# Designing a minibinder against a DUF4288 protein from Neptunomonas

A tryptophan stands beside a phenylalanine on a helix near the C-terminus of the DUF4288 domain-containing protein from Neptunomonas. With a nearby strand and the tail of the chain, this helix forms the site for an 89-residue minibinder. Every structure and binding effect described here is computed, and none is measured.

Target sequence, possibly one domain of the protein: MNSLYRYLHVIAYQEQEGLPSVVKVSSADHSYEDAGTNVTCTASRYEFSDGAIICCTEESDDDENDALCAEYWLTYRVLEHPENVIEPAMKQFTNRCQQAFWLKMQAVSR

Starting binder: MEVQLSDKVKADVEELEIKDGVTYEIIVWVPETKENLLYIEISGGVASIYTADDPDEPYYQLPIGEVDEETLKEILKEALEIAREVYGL

Folding the sequences together gives this model.
Amino acid sequence: MNSLYRYLHVIAYQEQEGLPSVVKVSSADHSYEDAGTNVTCTASRYEFSDGAIICCTEESDDDENDALCAEYWLTYRVLEHPENVIEPAMKQFTNRCQQAFWLKMQAVSR
Amino acid sequence: MEVQLSDKVKADVEELEIKDGVTYEIIVWVPETKENLLYIEISGGVASIYTADDPDEPYYQLPIGEVDEETLKEILKEALEIAREVYGL
Repeated sequence: MNSLYRYLHVIAYQEQEGLPSVVKVSSADHSYEDAGTNVTCTASRYEFSDGAIICCTEESDDDENDALCAEYWLTYRVLEHPENVIEPAMKQFTNRCQQAFWLKMQAVSR
Repeated sequence: MEVQLSDKVKADVEELEIKDGVTYEIIVWVPETKENLLYIEISGGVASIYTADDPDEPYYQLPIGEVDEETLKEILKEALEIAREVYGL
């Protein structure tokens, strides 16, 4: 069993110590305007050296946010598991600052 | 799932299906400023509450039985009290 945290840490920081590496990244932009509101939508697929595939979907509404902690509904989802199953298979954050906080709280105590 | 704890403080509650590990993760934060205050994990019948500046040692631990609606409300009530005590919120 593999922890999703370790894969997200690799995606965020690209540092490695015997962990699977990212071997391919592809992205698609599905941004659109809905009733006068701009919705930025990007899906990125991260393929790992162990066969894992993780998709990160980012959505934001431009109406209310600065760039750093803007509301970016971030969803990480495992599309393909490696030989050992990744748990949890999905994790969500309401912005990039929350993701950074979560990673900080995981890396030090676990 | 988002839960409003007070006028200024929310909790994001996420259930994890991890056997023998963390079963819920909760982040307590201030939406207006995006400031993250507390991290809470529920594992092995214990809710452990961490403050943002000390990820190594829980600020408070609350023994619980089963995780249900009532025990989650108790955990969130404690979290709000800690946010008030530690951050003045």

In the starting model, the binder's second strand runs along the target's Glu87 to Gln92. Its third and fourth strands face the target helix bearing Gln98, Phe101, Trp102 and Met105, and a binder loop reaches the tail at Val108. Each round makes replacements in the parent sequence, meaning the best design so far, and is judged against it.

## The binder's second and fourth strands

Round 1 tests Ile18Thr + Lys19Ser + Tyr39Leu. Ile18 rests against the target's Glu87, which Lys19 only grazes. Tyr39, on the fourth strand, lies against the target's Phe101, Met105 and Arg110 and hydrogen-bonds to Gln106.

The set is predicted to stabilize the complex and becomes the parent sequence. Thr18 makes little contact, but Ser19 hydrogen-bonds to Glu87 through both backbone and side chain. Leu39 keeps the nonpolar contacts with Phe101 and Met105, while the binder's Glu41 takes over the bond to Gln106 and its Glu14 settles against Gln92. A better match of polar and nonpolar partners may explain the gain, though no single replacement can be credited.

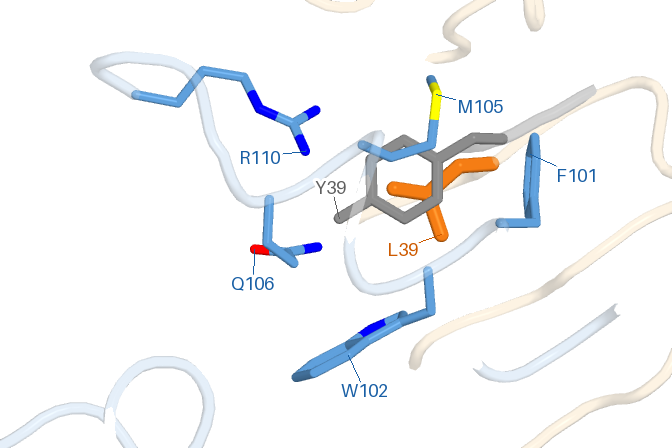
Tyr39Leu beside the target's Phe101, Met105, Gln106 and Arg110, with the old side chain gray, the new one orange and target residues blue. These views use one predicted model apiece and draw its polar contacts as dashes; a bond that most other predictions lack is treated as absent in the text.

Round 2 combines Glu14Gln + Thr18Val + Asp20Ser. Glu14 lies against the target's Lys91 and Gln92, forming a salt bridge with the former and a hydrogen bond to the backbone of the latter. Thr18 skims Glu87, and Asp20 has no lasting partner.

The predicted effect is neutral, so the parent sequence stands. Gln14 gives up only the salt bridge, Val18 meets the target's Glu87 and Pro88, and Ser20 remains free. The binder's Glu25 also stops packing against Trp102, so gains and losses may cancel.

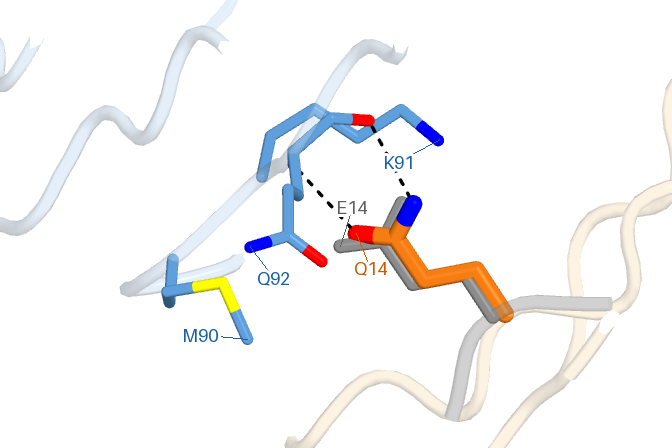
Glu14Gln with the target's Met90, Lys91 and Gln92.

Round 3 pairs Glu14Gln + Ile82Val. Glu14 starts with the same contacts, and Ile82, in the binder's helix, has no steady contact with the target.

Here the predicted effect is positive, and both replacements are carried forward. Gln14 again keeps the packing and backbone bond, Val82 stays out of the interface, and the backbone of the binder's Pro55 gains a hydrogen bond to the target's Arg110. The salt bridge at position 14 appears dispensable, but the contacts do not reveal which replacement supplies the gain.

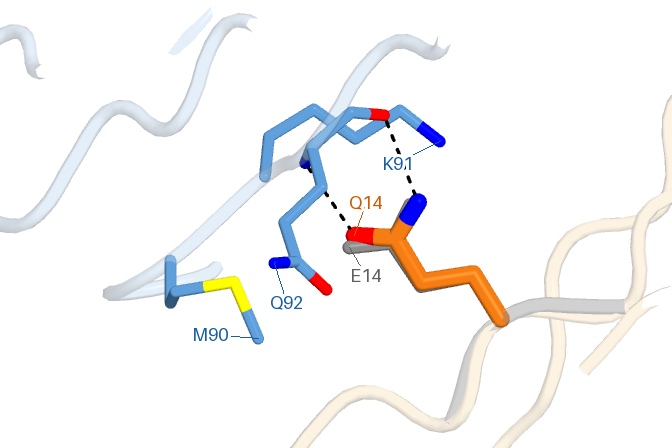
Glu14Gln alongside target residues Met90 to Gln92.

## Around the target's Lys91 and its tail

Round 4 introduces Glu17Arg + Glu25Arg. Glu17 brushes the target's Pro88 and Ala89. Glu25, on the third strand, forms a salt bridge with the target's Lys91 and a hydrogen bond with Trp102.

The pair is predicted to destabilize the complex severely, and no reliable binding arrangement emerges. Position 25 is the likelier cause: arginine would face a like charge in Lys91 and cannot accept a hydrogen bond from the tryptophan's ring NH.

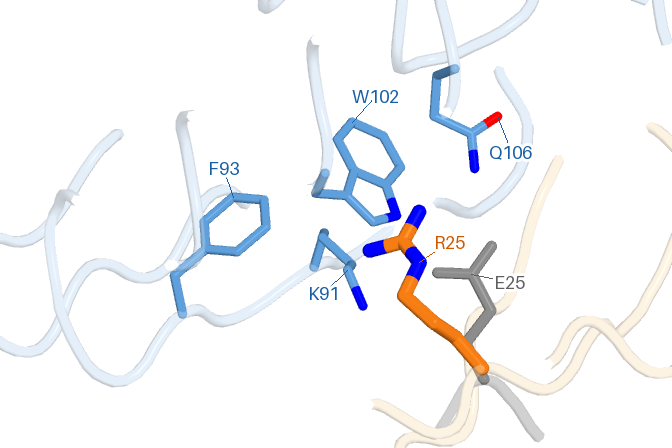
Glu25Arg, overlaid on the parent's pose, with the target's Lys91, Phe93, Trp102 and Gln106.

In round 5 the replacements are Gln14Phe + Pro55His. Gln14 holds the target's Lys91 and Gln92. Pro55 sits in a loop against the target's Met105 and Val108, its backbone bonded to Arg110.

The predicted effect is negative. Phe14, whose ring lacks the amide's bonding groups, leaves its partners for Gln98. His55 touches Met105, Ala107 and Val108, but Arg110 loses its contacts with binder residues 41, 50 and 55. Both the strand and the tail seem to be held less well.

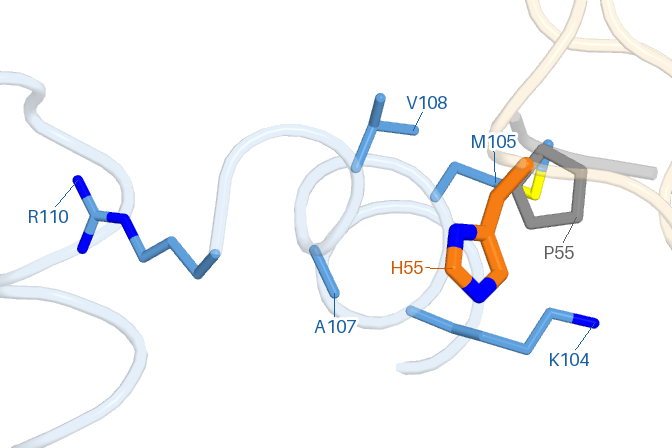
Pro55His among the target's Lys104, Met105, Ala107, Val108 and Arg110.

Round 6 tries Glu25Asp + Asp56Leu. Glu25 links the target's Lys91 and Trp102, and Asp56 leans on its Val108.

Predicted stability is essentially unchanged, and the parent sequence is retained. Asp25 keeps both bonds, suggesting that the carboxylate matters more than the length of its stalk. Leu56 still meets Val108, while the binder's Pro55 loses its bond to Arg110.

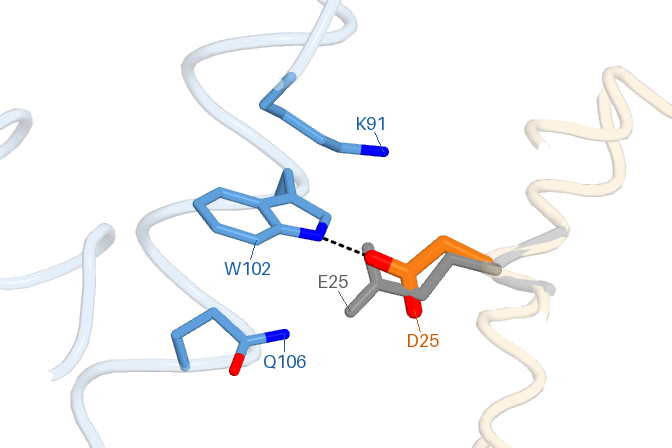
Glu25Asp with the target's Lys91, Trp102 and Gln106.

Round 7 makes Gln14Asp + Thr18Gln + Ala52Val. Gln14 bonds to the backbone of the target's Gln92, Thr18 lightly touches Glu87, and the backbone of Ala52 bonds to the target's Lys104.

A large negative effect is predicted, with no trustworthy model of the complex. Aspartate may be too short to do the work of glutamine or glutamate at position 14, or a branched valine may distort the loop at 52. The round cannot separate these possibilities.

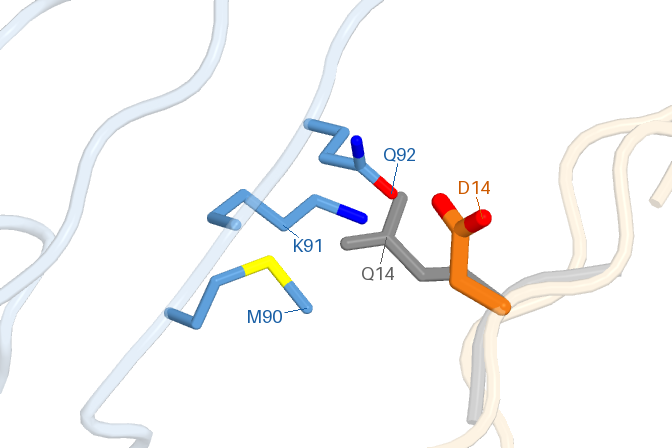
Gln14Asp, overlaid on the parent's pose, near the target's Met90, Lys91 and Gln92.

## Facing the target's helix

Round 8 tests Thr18Lys + Ile27Val. Thr18 is at the fringe of the target's Glu87, while Ile27, on the third strand, covers its Gln98 and Phe101.

These replacements are predicted to destabilize the complex. Lys18 only grazes Glu87 and Pro88, forming no salt bridge despite its charge. Val27, one carbon smaller than isoleucine, reaches Phe101 but not Gln98, so looser packing on the helix is a plausible cause.

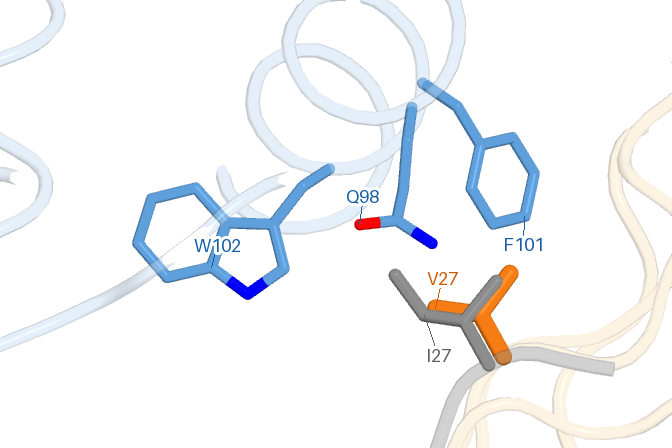
Ile27Val facing the target's Gln98, Phe101 and Trp102.

Round 9 brings Asp12Asn + Glu25Asp + Leu37Val. Asp12 hydrogen-bonds to the target's Gln98, Glu25 binds Lys91 and Trp102, and Leu37 just reaches Phe101.

The predicted effect is negligible. Asp25 preserves its bonds and Val37 remains marginal. Asn12 trades its hydrogen bond for faint contact with the target's Thr94 and Gln98, while the binder's Asn36 gains a bond to the backbone of Cys97, which may compensate.

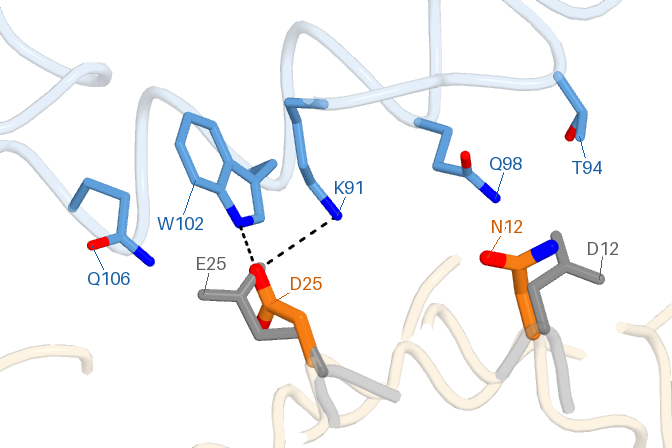
Glu25Asp and Asp12Asn with the target's Lys91, Thr94, Gln98, Trp102 and Gln106.

Round 10 combines Gln14Glu + Ile27Trp + Pro55Asp. In the parent sequence, Gln14 meets the target's Lys91 and Gln92, Ile27 meets Gln98 and Phe101, and Pro55 meets Met105, Val108 and Arg110.

The complex is predicted to be strongly destabilized. Trp27 extends to the target's Trp102, but Glu14 has only its salt bridge to Lys91, and Asp55 scarcely reaches Val108. The binder's Lys34 gains a salt bridge to Glu71 and its Asn36 a bond to Gln98, while Asp12, Leu16 and Glu41 lose their holds on Gln98, Pro88 and Arg110.

Glutamate served at position 14 earlier, so suspicion falls on the other two replacements. A bulky indole could shift the whole sheet, and a charged side chain is a poor match for methionine and valine.

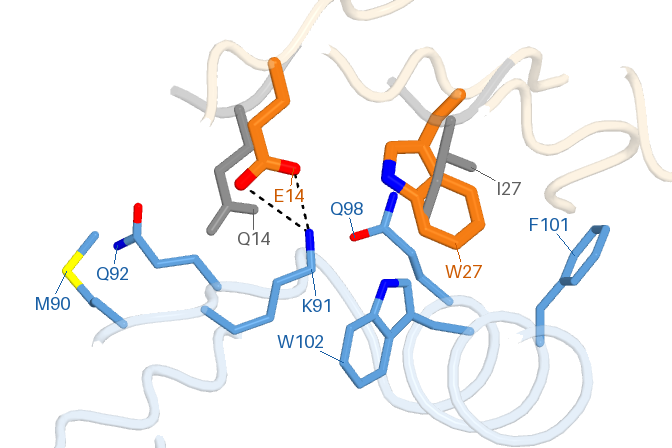
Ile27Trp and Gln14Glu with the target's Lys91, Gln92, Gln98, Phe101 and Trp102.

Round 11 lengthens one acid and shortens another with Asp12Glu + Glu25Asp. Asp12 bonds to the target's Gln98, and Glu25 to Lys91 and Trp102.

The pair is predicted to leave stability much as it was. Asp25 again keeps both partners, whereas Glu12 merely brushes Thr94 and Gln98. As in round 9, the hydrogen bond from position 12 seems expendable.

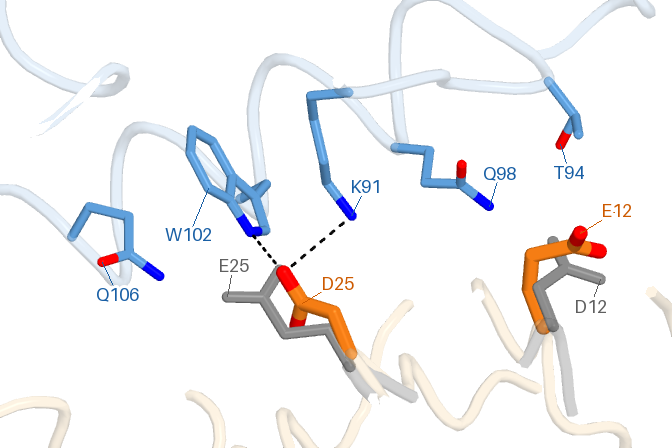
Glu25Asp and Asp12Glu near the target's Lys91, Thr94, Gln98 and Trp102.

Round 12 examines Glu25Trp + Pro55Leu. Glu25 bridges the target's Lys91 and Trp102, while Pro55 lies on Met105 and Val108 and bonds to Arg110.

The predicted effect is sharply negative, and the binder finds no dependable placement. Tryptophan removes the charge partner of Lys91 and adds considerable bulk. Leucine remains nonpolar, but may not hold the loop in shape as proline's ring does.

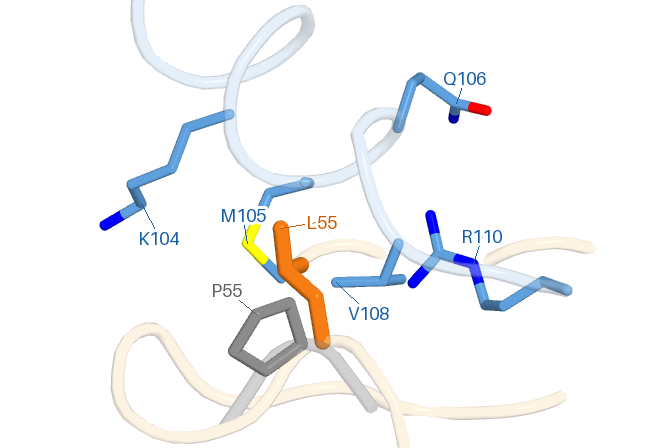
Pro55Leu, overlaid on the parent's pose, beside the target's Lys104, Met105, Val108 and Arg110.

## Along the binder's sheet and loops

Round 13 makes Glu15Pro + Asp56Gly. Glu15, in the second strand, has no regular target partner, and Asp56 rests on the target's Val108.

The pair is predicted to stabilize the complex, giving a new parent sequence. Pro15 makes no steady contact, and Gly56 only skims Val108, Ser109 and Arg110, so the contacts do not explain the gain. Proline restricts a backbone and glycine frees it, and either might favor the bound shape.

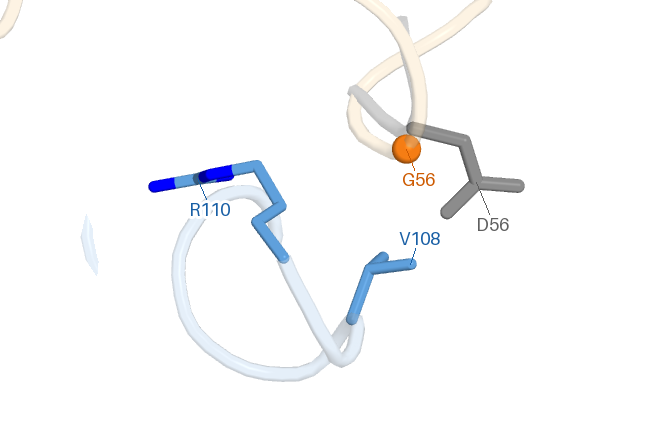
Asp56Gly beside the target's Val108 and Arg110.

Round 14 tests Asp12Leu + Glu25Tyr. Asp12 hydrogen-bonds to the target's Gln98, and Glu25 engages Lys91 and Trp102.

Marked destabilization is predicted, and the complex cannot be modelled with confidence. Leu12 may contribute, but Tyr25 fits a pattern: every variant lacking a carboxylate at position 25 has lost its defined pose, although each also carries another replacement.

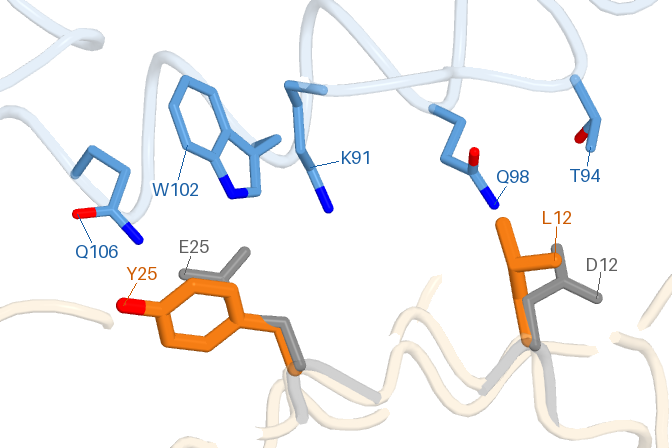
Glu25Tyr and Asp12Leu, overlaid on the parent's pose, with the target's Lys91, Thr94, Gln98 and Trp102.

Round 15 introduces Lys8Glu + Val46Ile + Thr51Glu. Lys8 and Val46 have no stable target contacts, and Thr51, on the fifth strand, grazes the target's Met105.

No appreciable effect is predicted. Glu8 and Ile46 remain unengaged and Glu51 is as marginal as threonine, which probably explains why the added negative charge is tolerated.

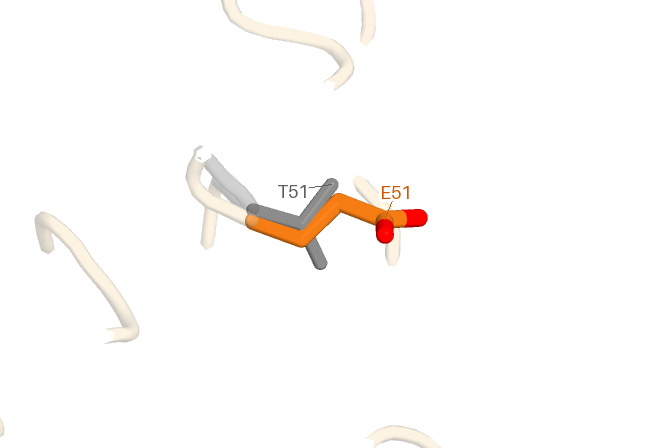
Thr51Glu, with no target residue close enough to be drawn.

Round 16 pairs Leu16Asp + Leu38Glu. Leu16 lies against the target's Pro88, and Leu38 makes slight contact with Phe101.

The predicted effect is strongly negative, leaving the binder's position uncertain. Both replacements put a charge beside a nonpolar target ring, where shedding water is costly. They could also weaken the binder's own fold.

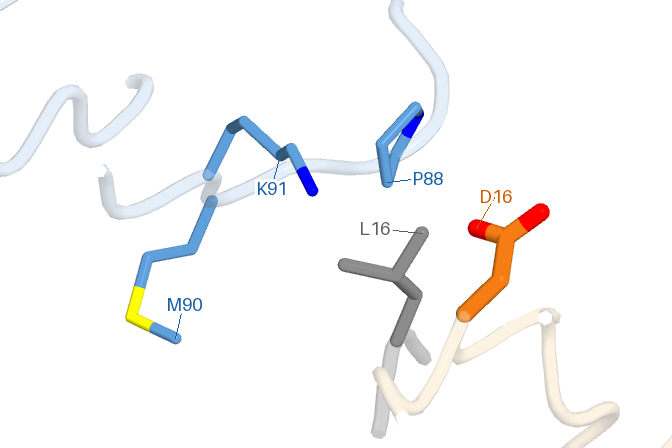
Leu16Asp, overlaid on the parent's pose, near the target's Pro88, Met90 and Lys91.

## Near the target's Met105 and Thr94

Round 17 tries Ser43Ala + Thr51Glu. Ser43, on the fourth strand, has no persistent target contact, and Thr51 brushes the target's Met105.

The complex is predicted to be about as stable as before. Ala43 gains no partner and Glu51 again just reaches Met105, so both positions seem permissive.

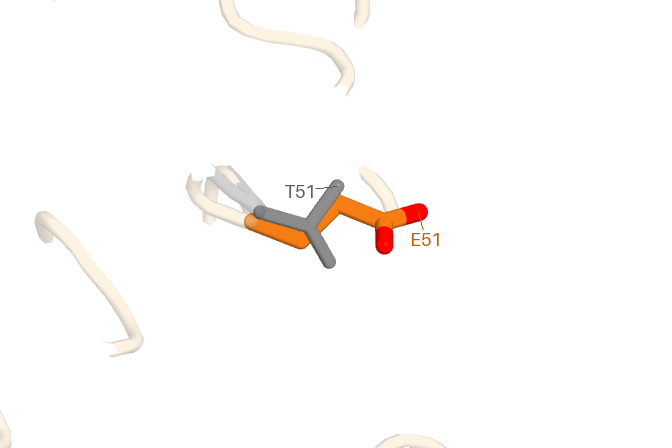
Thr51Glu, shown without target residues because none lies close enough.

Round 18 combines Glu2Arg + Ser43Ala. Neither Glu2, on the first strand, nor Ser43 steadily touches the target.

The predicted effect is neutral. Ala43 stays unengaged, yet Arg2 forms a salt bridge with the target's Glu71 and a hydrogen bond with Thr94. Such bonds at the rim may barely repay the cost of ordering a long side chain and displacing water.

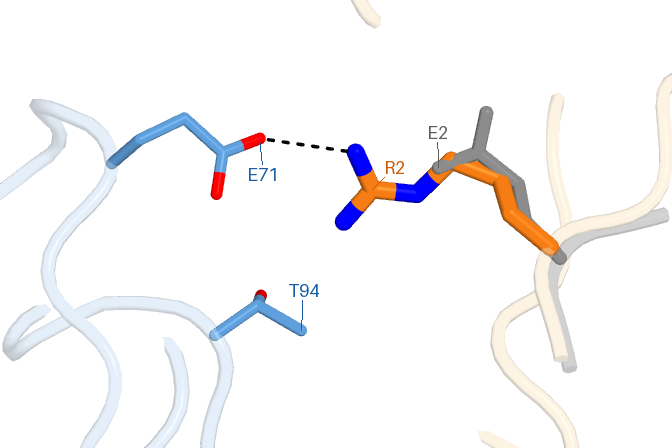
Glu2Arg with the target's Glu71 and Thr94.

Round 19 tests Glu2Arg + Ile64Val. Glu2 and the loop residue Ile64 both lack regular target partners.

Predicted stability hardly moves, and the parent sequence is kept. Val64 stays clear of the target. Arg2 bonds to Thr94 without the bridge to Glu71, suggesting that this bridge is easily lost.

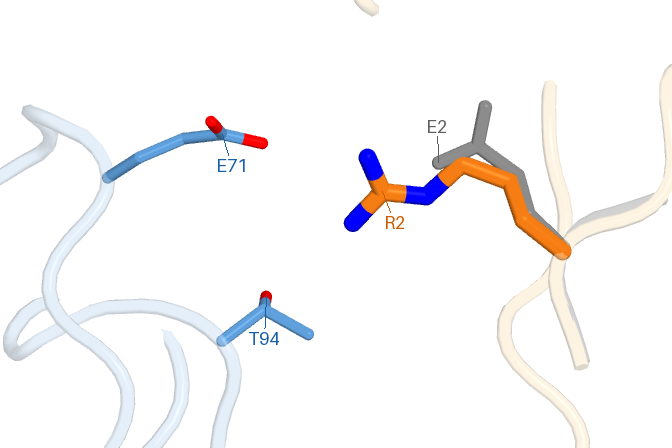
Glu2Arg near Glu71 and Thr94 of the target.

## The resulting design

The best design comes from round 13 and carries Glu14Gln + Glu15Pro + Ile18Thr + Lys19Ser + Tyr39Leu + Asp56Gly + Ile82Val. It is predicted to form a far more stable complex than the starting binder, and its interface is modelled with confidence.

Final binder: MEVQLSDKVKADVQPLETSDGVTYEIIVWVPETKENLLLIEISGGVASIYTADDPGEPYYQLPIGEVDEETLKEILKEALEVAREVYGL

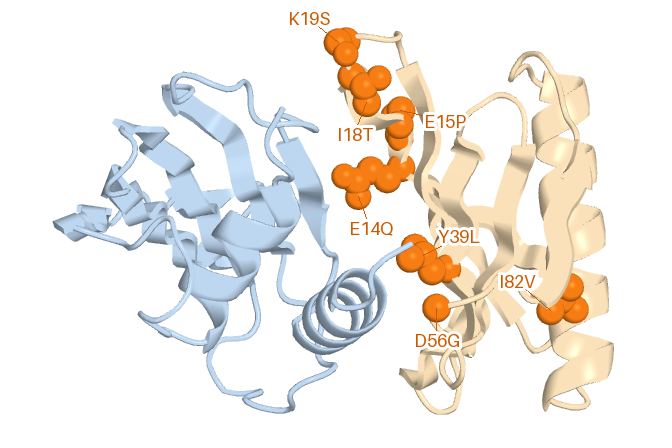
The whole final complex, with the target pale blue, the binder pale orange and side chains that differ from the start as orange spheres.

## What the target asks of a binder

Since replacements always came in groups, preferences at single positions are inferences. Most consistently, the predictions favor glutamate or aspartate at binder position 25, joining the target's Lys91 and Trp102. Around it they favor medium-sized nonpolar side chains: isoleucine at 27 against Gln98 and Phe101, leucine at 39 against Phe101 and Met105, and leucine at 16 against Pro88.

Along the target's strand and the loop before it, the favored designs use glutamine at 14 for the backbone of Gln92 and serine at 19 for Glu87. Toward the tail they keep proline at 55 against Met105 and Val108, glutamate at 41 for Gln106 and Arg110, and alanine at 52 with its backbone bond to Lys104. Proline at 15 and glycine at 56 are favored as a pair.

The predictions argue against a positive or aromatic residue at 25, smaller or much larger residues at 27, phenylalanine or aspartate at 14, loss of Pro55, and acids in place of Leu16 and Leu38. Added polar contacts from position 2 bring no predicted benefit.